The target is a PTS sugar transporter from Streptomyces, possibly a single domain of it.

Target sequence: MPDPEENAPDIDGIIKGLGGPENVQDSSTHNHDLLVVVRDVSLVDEGALKAAGAAKVSRHSETSSFKIAIGPDVDAVVWAIES

Starting nanobody, numbered sequentially along the chain: EVQLVESGGGLVQAGDSLRLSCTASGRTSTILAMAWFRQAPGKEREFVSVIRWHSGIADYADSVRGRFSISADSAKNTVYLQMNSLKPEDTAVYYCAVFTNPDKRDIRDEDSYDHWGQGTQVTVSS

Modelled complex:
Amino acid sequence: MPDPEENAPDIDGIIKGLGGPENVQDSSTHNHDLLVVVRDVSLVDEGALKAAGAAKVSRHSETSSFKIAIGPDVDAVVWAIES
Amino acid sequence: EVQLVESGGGLVQAGDSLRLSCTASGRTSTILAMAWFRQAPGKEREFVSVIRWHSGIADYADSVRGRFSISADSAKNTVYLQMNSLKPEDTAVYYCAVFTNPDKRDIRDEDSYDHWGQGTQVTVSS
């Protein structure tokens, strides 16, 4: 029996794994993926993102852009990031 | 769902301070922001303050900016409203509310809020 809470990402963990809200320059969604541009790539912790519920973390080449597979609750993550 | 319990209301004199608390329980993982609204007798309910749950960024109605301070303790699922320099005009029932729906964009609009507490009375006498 799917429980919405069982599929929900740990939003605080996602934000921390991105290096904090100050490190996020731009965010948006595509399907169930979070698309982000960060200010300092060295602050991005891929392991923390996966522990927080990201199924996959992909960095676009050597840029500061990441695609993070979140799932159906990705809009709540974007909302939480944008202040 | 999310249940909210306010506390800390009471009768105080103008110039006094008072701290309200609101504790959330239930499906608290869905909380995106928590807010305080108030309703004075004969008036419509009005926005007081909001805190974005994950960033800690706060906003205030102009009438309370500089006097009221909102904060959160996420470990306790609790939001606080510190009310300083209280005026008789602050007399109202204060309501805690949670914002859980990212499709709603105006966090100052009471219609954006899904869950409400029963309210706590604050009375400020001169």
């Amino acid at each position: 029996m799917p429980d919405p809470e069982e599929n929900a990402p740990d939003i605080d963990g996602i934000i921390k794994g991105l290096g904090g809200p100050e490190n996020v320059q731009d965010s948006s969604t595509h399907n169930h993926d979070l698309l982000v541009v960060v200010r300092d790539v060295s602050l991005v912790d891929e392991g923390a993102l996966k522990a927080a519920g990201a199924a996959k973390v992909s960095r676009h080449s050597e840029t500061s852009s990441f695609k993070i597979a979140i799932g159906p609750d990705v809009d709540a993550v974007v909302w939480a990031i944008e202040s | 769902e999310v249940q909210l319990v306010e506390s800390g209301g009471g009768l105080v004199q103008a110039g006094d301070s008072l701290r309200l608390s609101c504790t959330a329980s239930g499906r608290t993982s869905t909380i995106l922001a928590m807010a305080w609204f108030r309703q004075a007798p004969g008036k419509e309910r009005e926005f007081v303050s909001v805190i974005r749950w994950h960033s800690g960024i706060a906003d205030y109605a102009d009438s309370v900016r500089g006097r009221f301070s909102i904060s959160a303790d996420s470990a306790k699922n609790t939001v606080y409203l510190q009310m300083n320099s209280l005026k008789p005009e602050d007399t109202a029932v204060y309501y805690c509310a949670v914002f859980t729906n990212p499709d709603k964009r105006d966090i100052r609009d009471e219609d954006s809020y899904d869950h409400w507490g029963q309210g706590t009375q604050v009375t400020v006498s001169s």

All structures and outcomes here are computed predictions, and none has been tested experimentally.

Q: The binder's P102, in CDR3, rests against D75, A76 and W79 on a target helix. Would a P102→Y variant lose grip?

A: Yes, its predicted grip loosens sharply, and no reliable bound pose emerges. Tyrosine may be too bulky here, and it gives up proline's restraint on the loop. The starting design remains the incumbent.

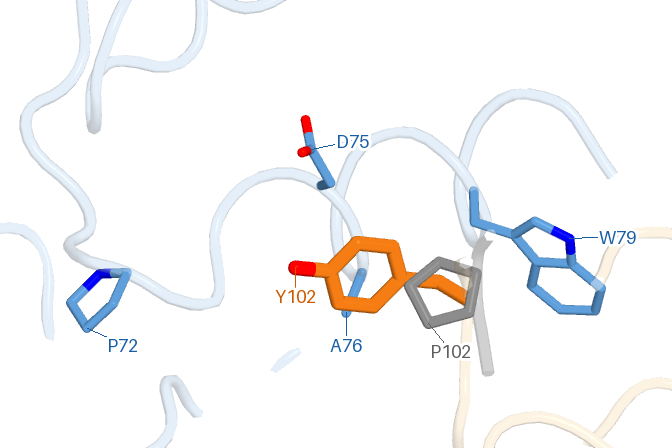
P102→Y near target P72, D75, A76 and W79, with the old side chain gray, the new one orange and target residues blue. In every panel, a dashed line is a polar contact in that particular model; some don't hold up in repeat predictions, and the text doesn't count them.

Q: In CDR1, the binder's R27 forms a salt bridge with target E5, which S29 only grazes. A33 (CDR1) and I107 (CDR3) lie against target W79. If the incumbent acquires R27→N/S29→N/A33→W/I107→W, which way does binding move?

A: Steeply downward in the prediction, with no dependable pose. Removing a charge pair and crowding W79 with tryptophans are both plausible causes, but neither is isolated.

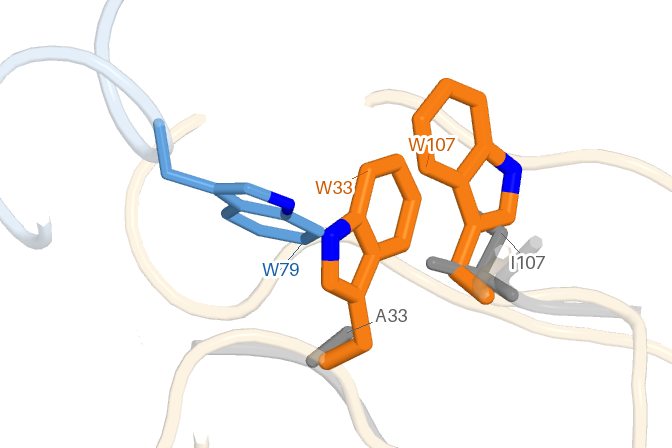
I107→W and A33→W beside target W79, overlaid on the earlier design's pose.

Q: The binder's H54, in CDR2, touches target I11 and A80 and hydrogen-bonds to D12. In CDR3, F99 and P102 meet target W79, while R105 has no steady partner. Is binding worse or better with H54→V/F99→Y/P102→S/R105→M?

A: Far worse, as modelled, and the binder cannot be placed with confidence. Valine cannot make histidine's hydrogen bond and serine may loosen the loop, though the blame cannot be apportioned.

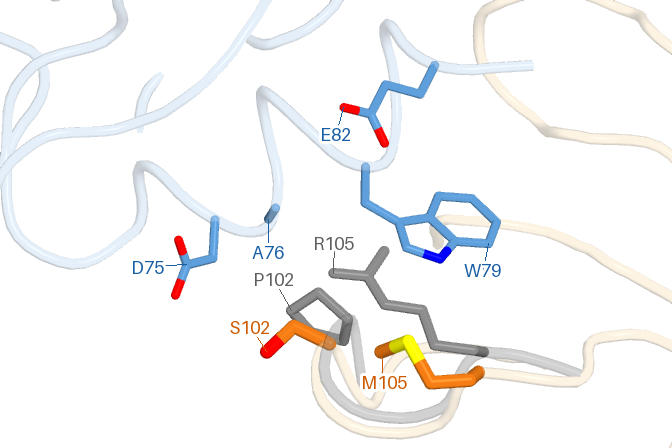
P102→S and R105→M with target D75, A76, W79 and E82, overlaid on the earlier pose.

Q: The binder's L32 (CDR1), R52 (CDR2) and F99 all contact target W79, and K104 (CDR3) brushes it. L32 also meets target A76, while R52 touches S83 and hydrogen-bonds to E82's backbone. Would L32→F/R52→L/F99→Q/K104→D disrupt binding?

A: Yes, predicted binding is severely disrupted, leaving no trustworthy pose. Reshaping so much around W79 may be responsible, as may adding negative charge near an acidic target.

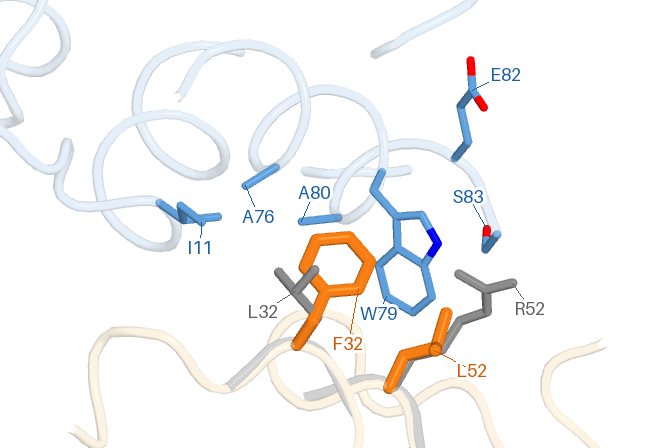
L32→F and R52→L among target I11, A76, W79, A80, E82 and S83, overlaid on the earlier pose.

Q: The binder's I107 leans on target W79. Gain, loss or no change from I107→T?

A: A predicted gain, and this variant becomes the incumbent. T107 still touches W79, and the binder's K104 gains a backbone hydrogen bond to it, although R52 leaves target S83. The smaller, more polar threonine may let CDR3 settle closer around the tryptophan.

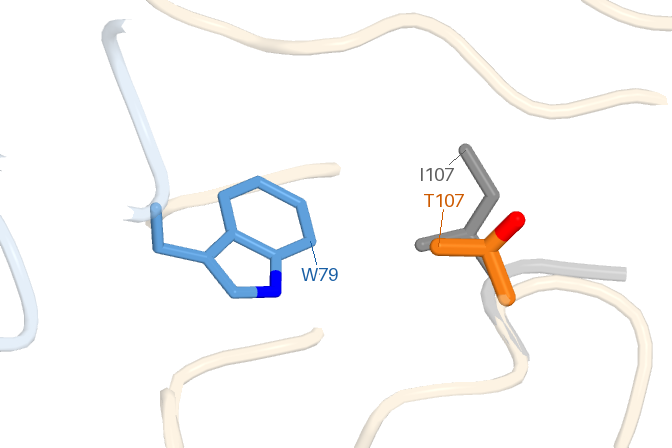
I107→T next to target W79.

Q: The binder's R52 now lies against target W79 and hydrogen-bonds to its backbone. Would an R52→H variant lose grip?

A: Yes, its grip is expected to loosen. H52 touches target W79 and S83 but lacks that hydrogen bond. The binder's S55 gains one to S83's backbone, while A33 loses W79 and I57 loses S83. Histidine is probably too short to replace arginine's reach.

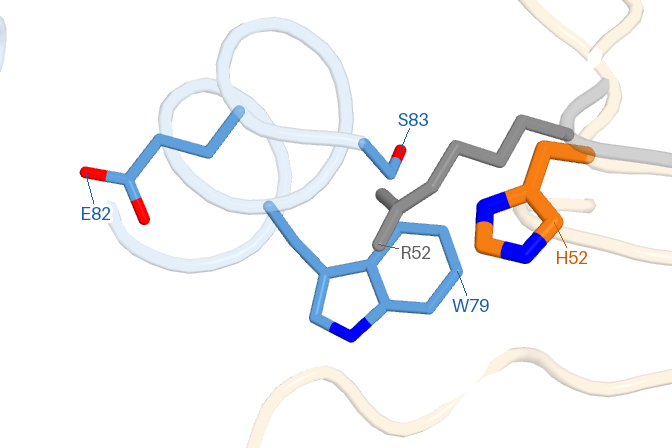
R52→H with target W79, E82 and S83.

Q: The binder's S55, in CDR2, hardly reaches target A80. If the incumbent takes on S55→I, which way does binding move?

A: Upward, the prediction says, and the edit is kept. I55 reaches target P21, probably supplying nonpolar contact that the small, polar serine could not.

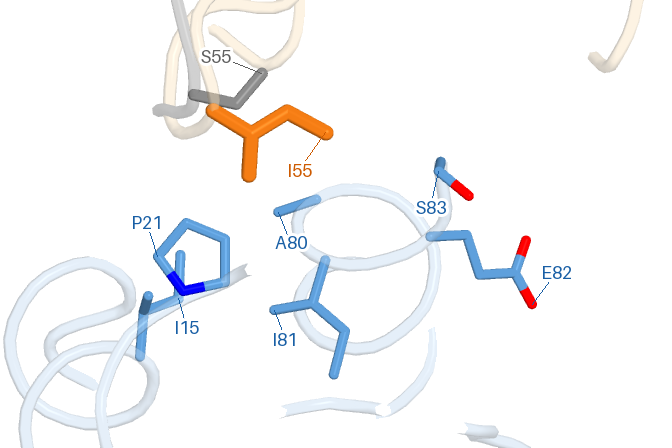
S55→I near target I15, P21, A80, I81, E82 and S83.

Q: The binder's P102 still sits against target D75, A76 and W79. Is binding worse or better with P102→F?

A: Far worse, by prediction. F102 keeps D75 and A76 but loses W79, as does the binder's A33. The binder's I55 shifts from target P21 to I81, and its D103 moves away from the like-charged target D75. Phenylalanine fails as tyrosine did, which points to ring bulk or the missing proline more than to the hydroxyl.

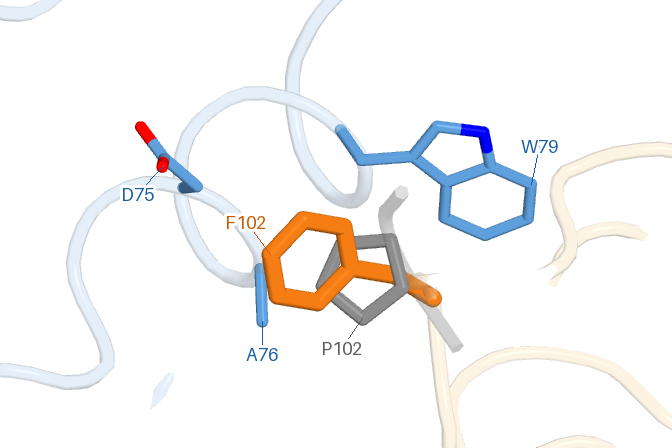
P102→F against target D75, A76 and W79.

Q: The methyl group of the binder's A33 touches target W79. Would A33→T disrupt binding?

A: Yes, computed binding suffers greatly, and no convincing pose is found. The space beside the tryptophan seems too tight for even a modestly larger, branched side chain.

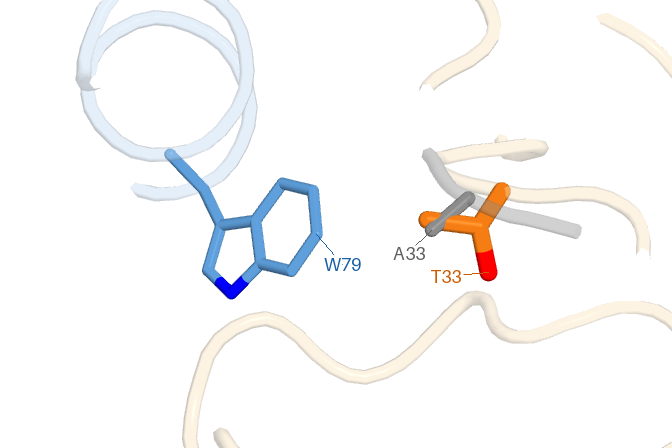
A33→T beside target W79.

Q: The binder's H54 contacts target I11, D12 and A80, and I55 meets P21. K104 has its backbone hydrogen bond to target W79, which T107 also touches. Gain, loss or no change from H54→Y/I55→L/K104→R/T107→I?

A: A predicted loss. Y54 adds target I15, L55 adds I81 and S83, and I107 stays on W79, but the hydrogen bonds from positions 54 and 104 disappear. Wider packing may not repay those bonds. Restoring I107 also undoes an earlier gain, though no edit is isolated here.

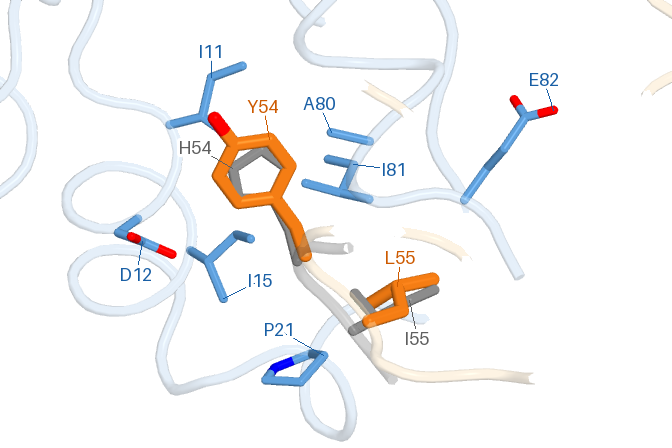
H54→Y and I55→L with target I11, D12, I15, P21, A80, I81 and E82.

Q: The incumbent's T107 rests on target W79. Would a T107→L variant lose grip?

A: Yes, its modelled grip weakens. L107 touches W79, but the binder's A33 no longer does, and K104's backbone hydrogen bond is gone. Like isoleucine, leucine may take up room that keeps its neighbours from seating well.

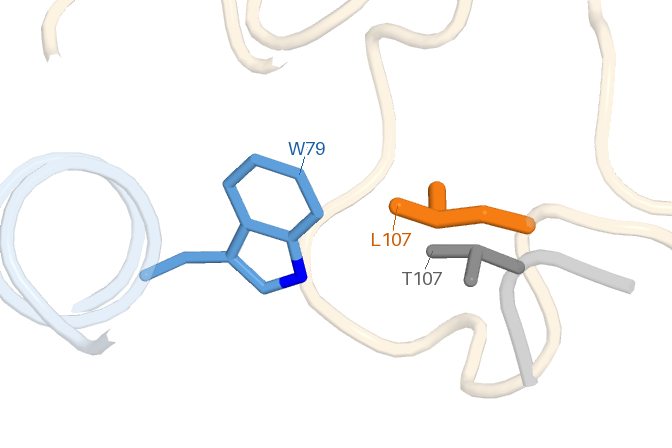
T107→L next to target W79.

Q: The binder's L32 nestles against target A76 and W79. Supposing the incumbent acquires L32→M, where does binding go?

A: Far downward in the prediction, with no credible pose. Methionine is also hydrophobic and similar in size, so leucine's branched shape may be what matters.

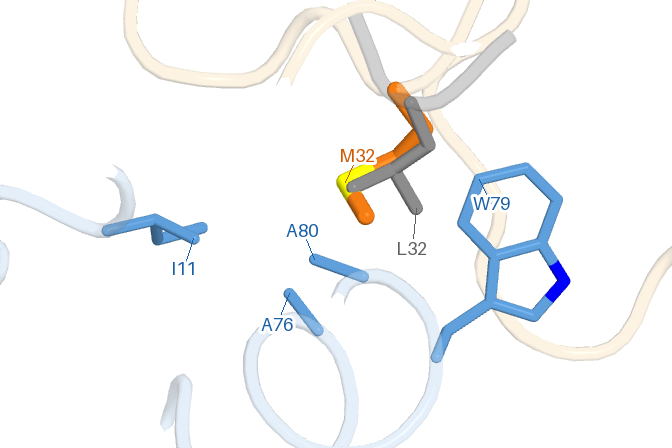
L32→M near target I11, A76, W79 and A80.

Q: The ring of the binder's F99 lies against target W79. Is binding worse or better with F99→L?

A: Better, as computed, making this the new incumbent. L99 still touches W79, and the contacts show no change that explains the gain. A more compact hydrophobic side chain may simply fit more comfortably.

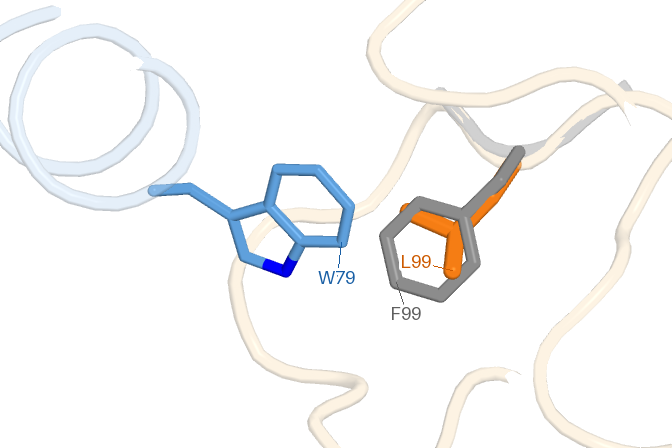
F99→L beside target W79.

Q: The binder's L32 and P102 both meet target A76 and W79, H54 hydrogen-bonds to target D12, and I57 (CDR2) skims target S83. Would L32→M/H54→N/I57→F/P102→L disrupt binding?

A: Yes, the predicted disruption is severe, and the pose becomes uncertain. L32→M was already very damaging alone, so this says little about the other edits.

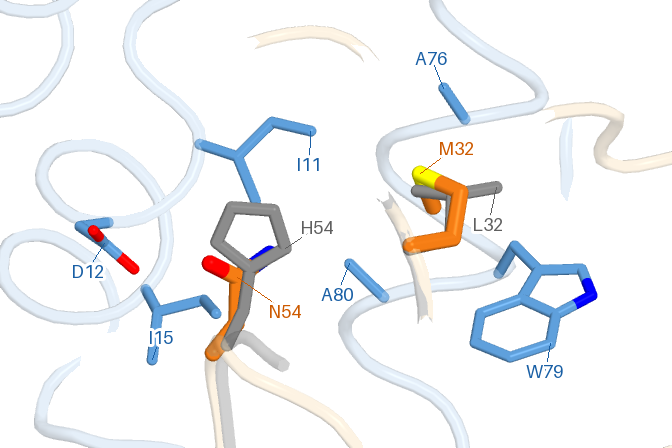
H54→N and L32→M with target I11, D12, I15, A76, W79 and A80, overlaid on the earlier pose.

Q: The incumbent's L32 covers target A76 and W79. Gain, loss or no change from L32→G?

A: A large predicted loss, again without a reliable pose. Glycine removes the packing side chain and may make CDR1 floppier. Together with methionine's result, this suggests a need for both leucine's bulk and its shape.

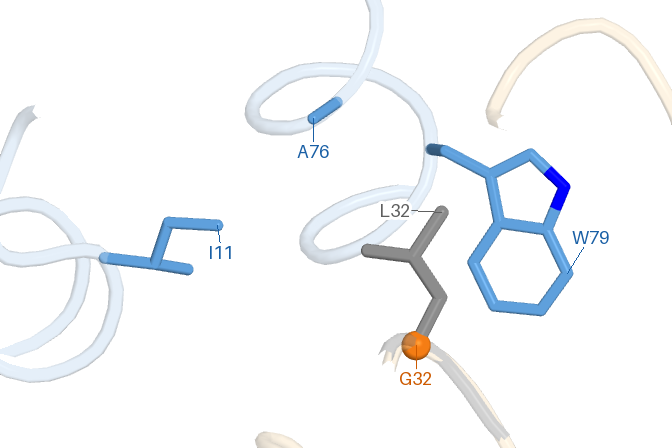
L32→G near target I11, A76 and W79, overlaid on the earlier pose.

Q: The binder's L99 presses on target W79. Would an L99→V variant lose grip?

A: Yes, its predicted grip slackens, even though V99 still touches W79 and the binder's R105 gains a salt bridge with target E82. The contacts do not explain the drop. Valine may underfill a space that phenylalanine overfills.

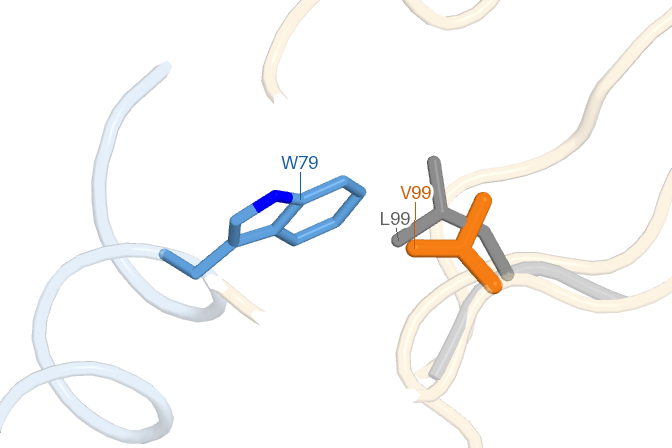
L99→V beside target W79.

Q: The binder's R52 lies on target W79 and hydrogen-bonds to the backbone of W79 and E82. I57 just brushes target S83, while S29 and A58 (CDR2) have no steady partners. If the incumbent acquires S29→R/R52→K/I57→V/A58→T, which way does binding move?

A: Upward, as predicted, and all these edits are kept. R29 lies against target E5, makes a backbone hydrogen bond with it and also bonds to A8's backbone. K52 preserves arginine's contacts, V57 and T58 make no steady ones, and the binder's I55 adds target I81. R29's hold on the target's acidic N-terminal stretch is a plausible contributor, but no edit can be credited alone.

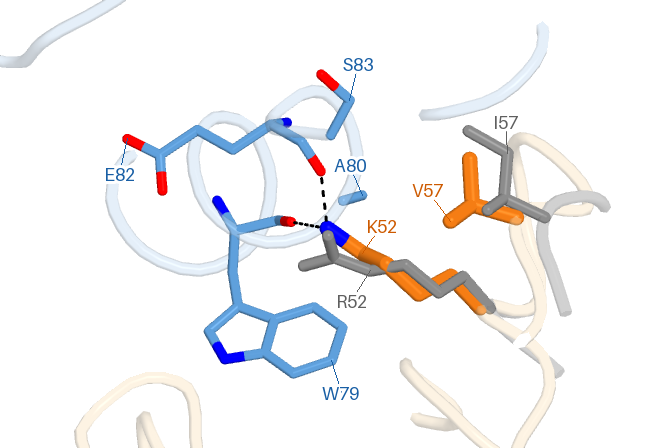
R52→K and I57→V with target W79, A80, E82 and S83.

That variant is the best overall, carrying S29→R/R52→K/S55→I/I57→V/A58→T/F99→L/I107→T. It has a confidently modelled interface and is predicted to bind far better than the starting design.

Final sequence: EVQLVESGGGLVQAGDSLRLSCTASGRTRTILAMAWFRQAPGKEREFVSVIKWHIGVTDYADSVRGRFSISADSAKNTVYLQMNSLKPEDTAVYYCAVLTNPDKRDTRDEDSYDHWGQGTQVTVSS

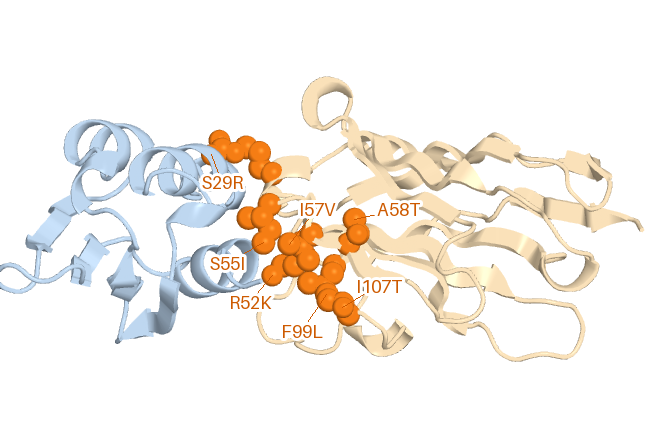
The final complex, with the target pale blue, the binder pale orange and side chains that differ from the start as orange spheres.

The predictions favor a close fit around target W79. On the binder, that means branched leucine at 32, tiny alanine at 33, proline at 102, leucine over phenylalanine or valine at 99, and threonine over larger hydrophobic residues at 107. Position 52 appears to need a long, positive side chain that reaches the target's backbone, and K104 adds a backbone hydrogen bond to W79.

Around this core, they favor a hydrophobic residue at 55 facing target P21 and I81. The best design also retains H54's hydrogen bond to target D12 and sets arginines against acidic target residues: R27 with D3, R29 with E5 and R105 with E82. These contacts are less certain guides, since those positions were never edited alone.

The predictions argue against aromatic rings at 102, enlarging 33, shortening 52 to histidine, and replacing L32, even with a residue as similar as methionine.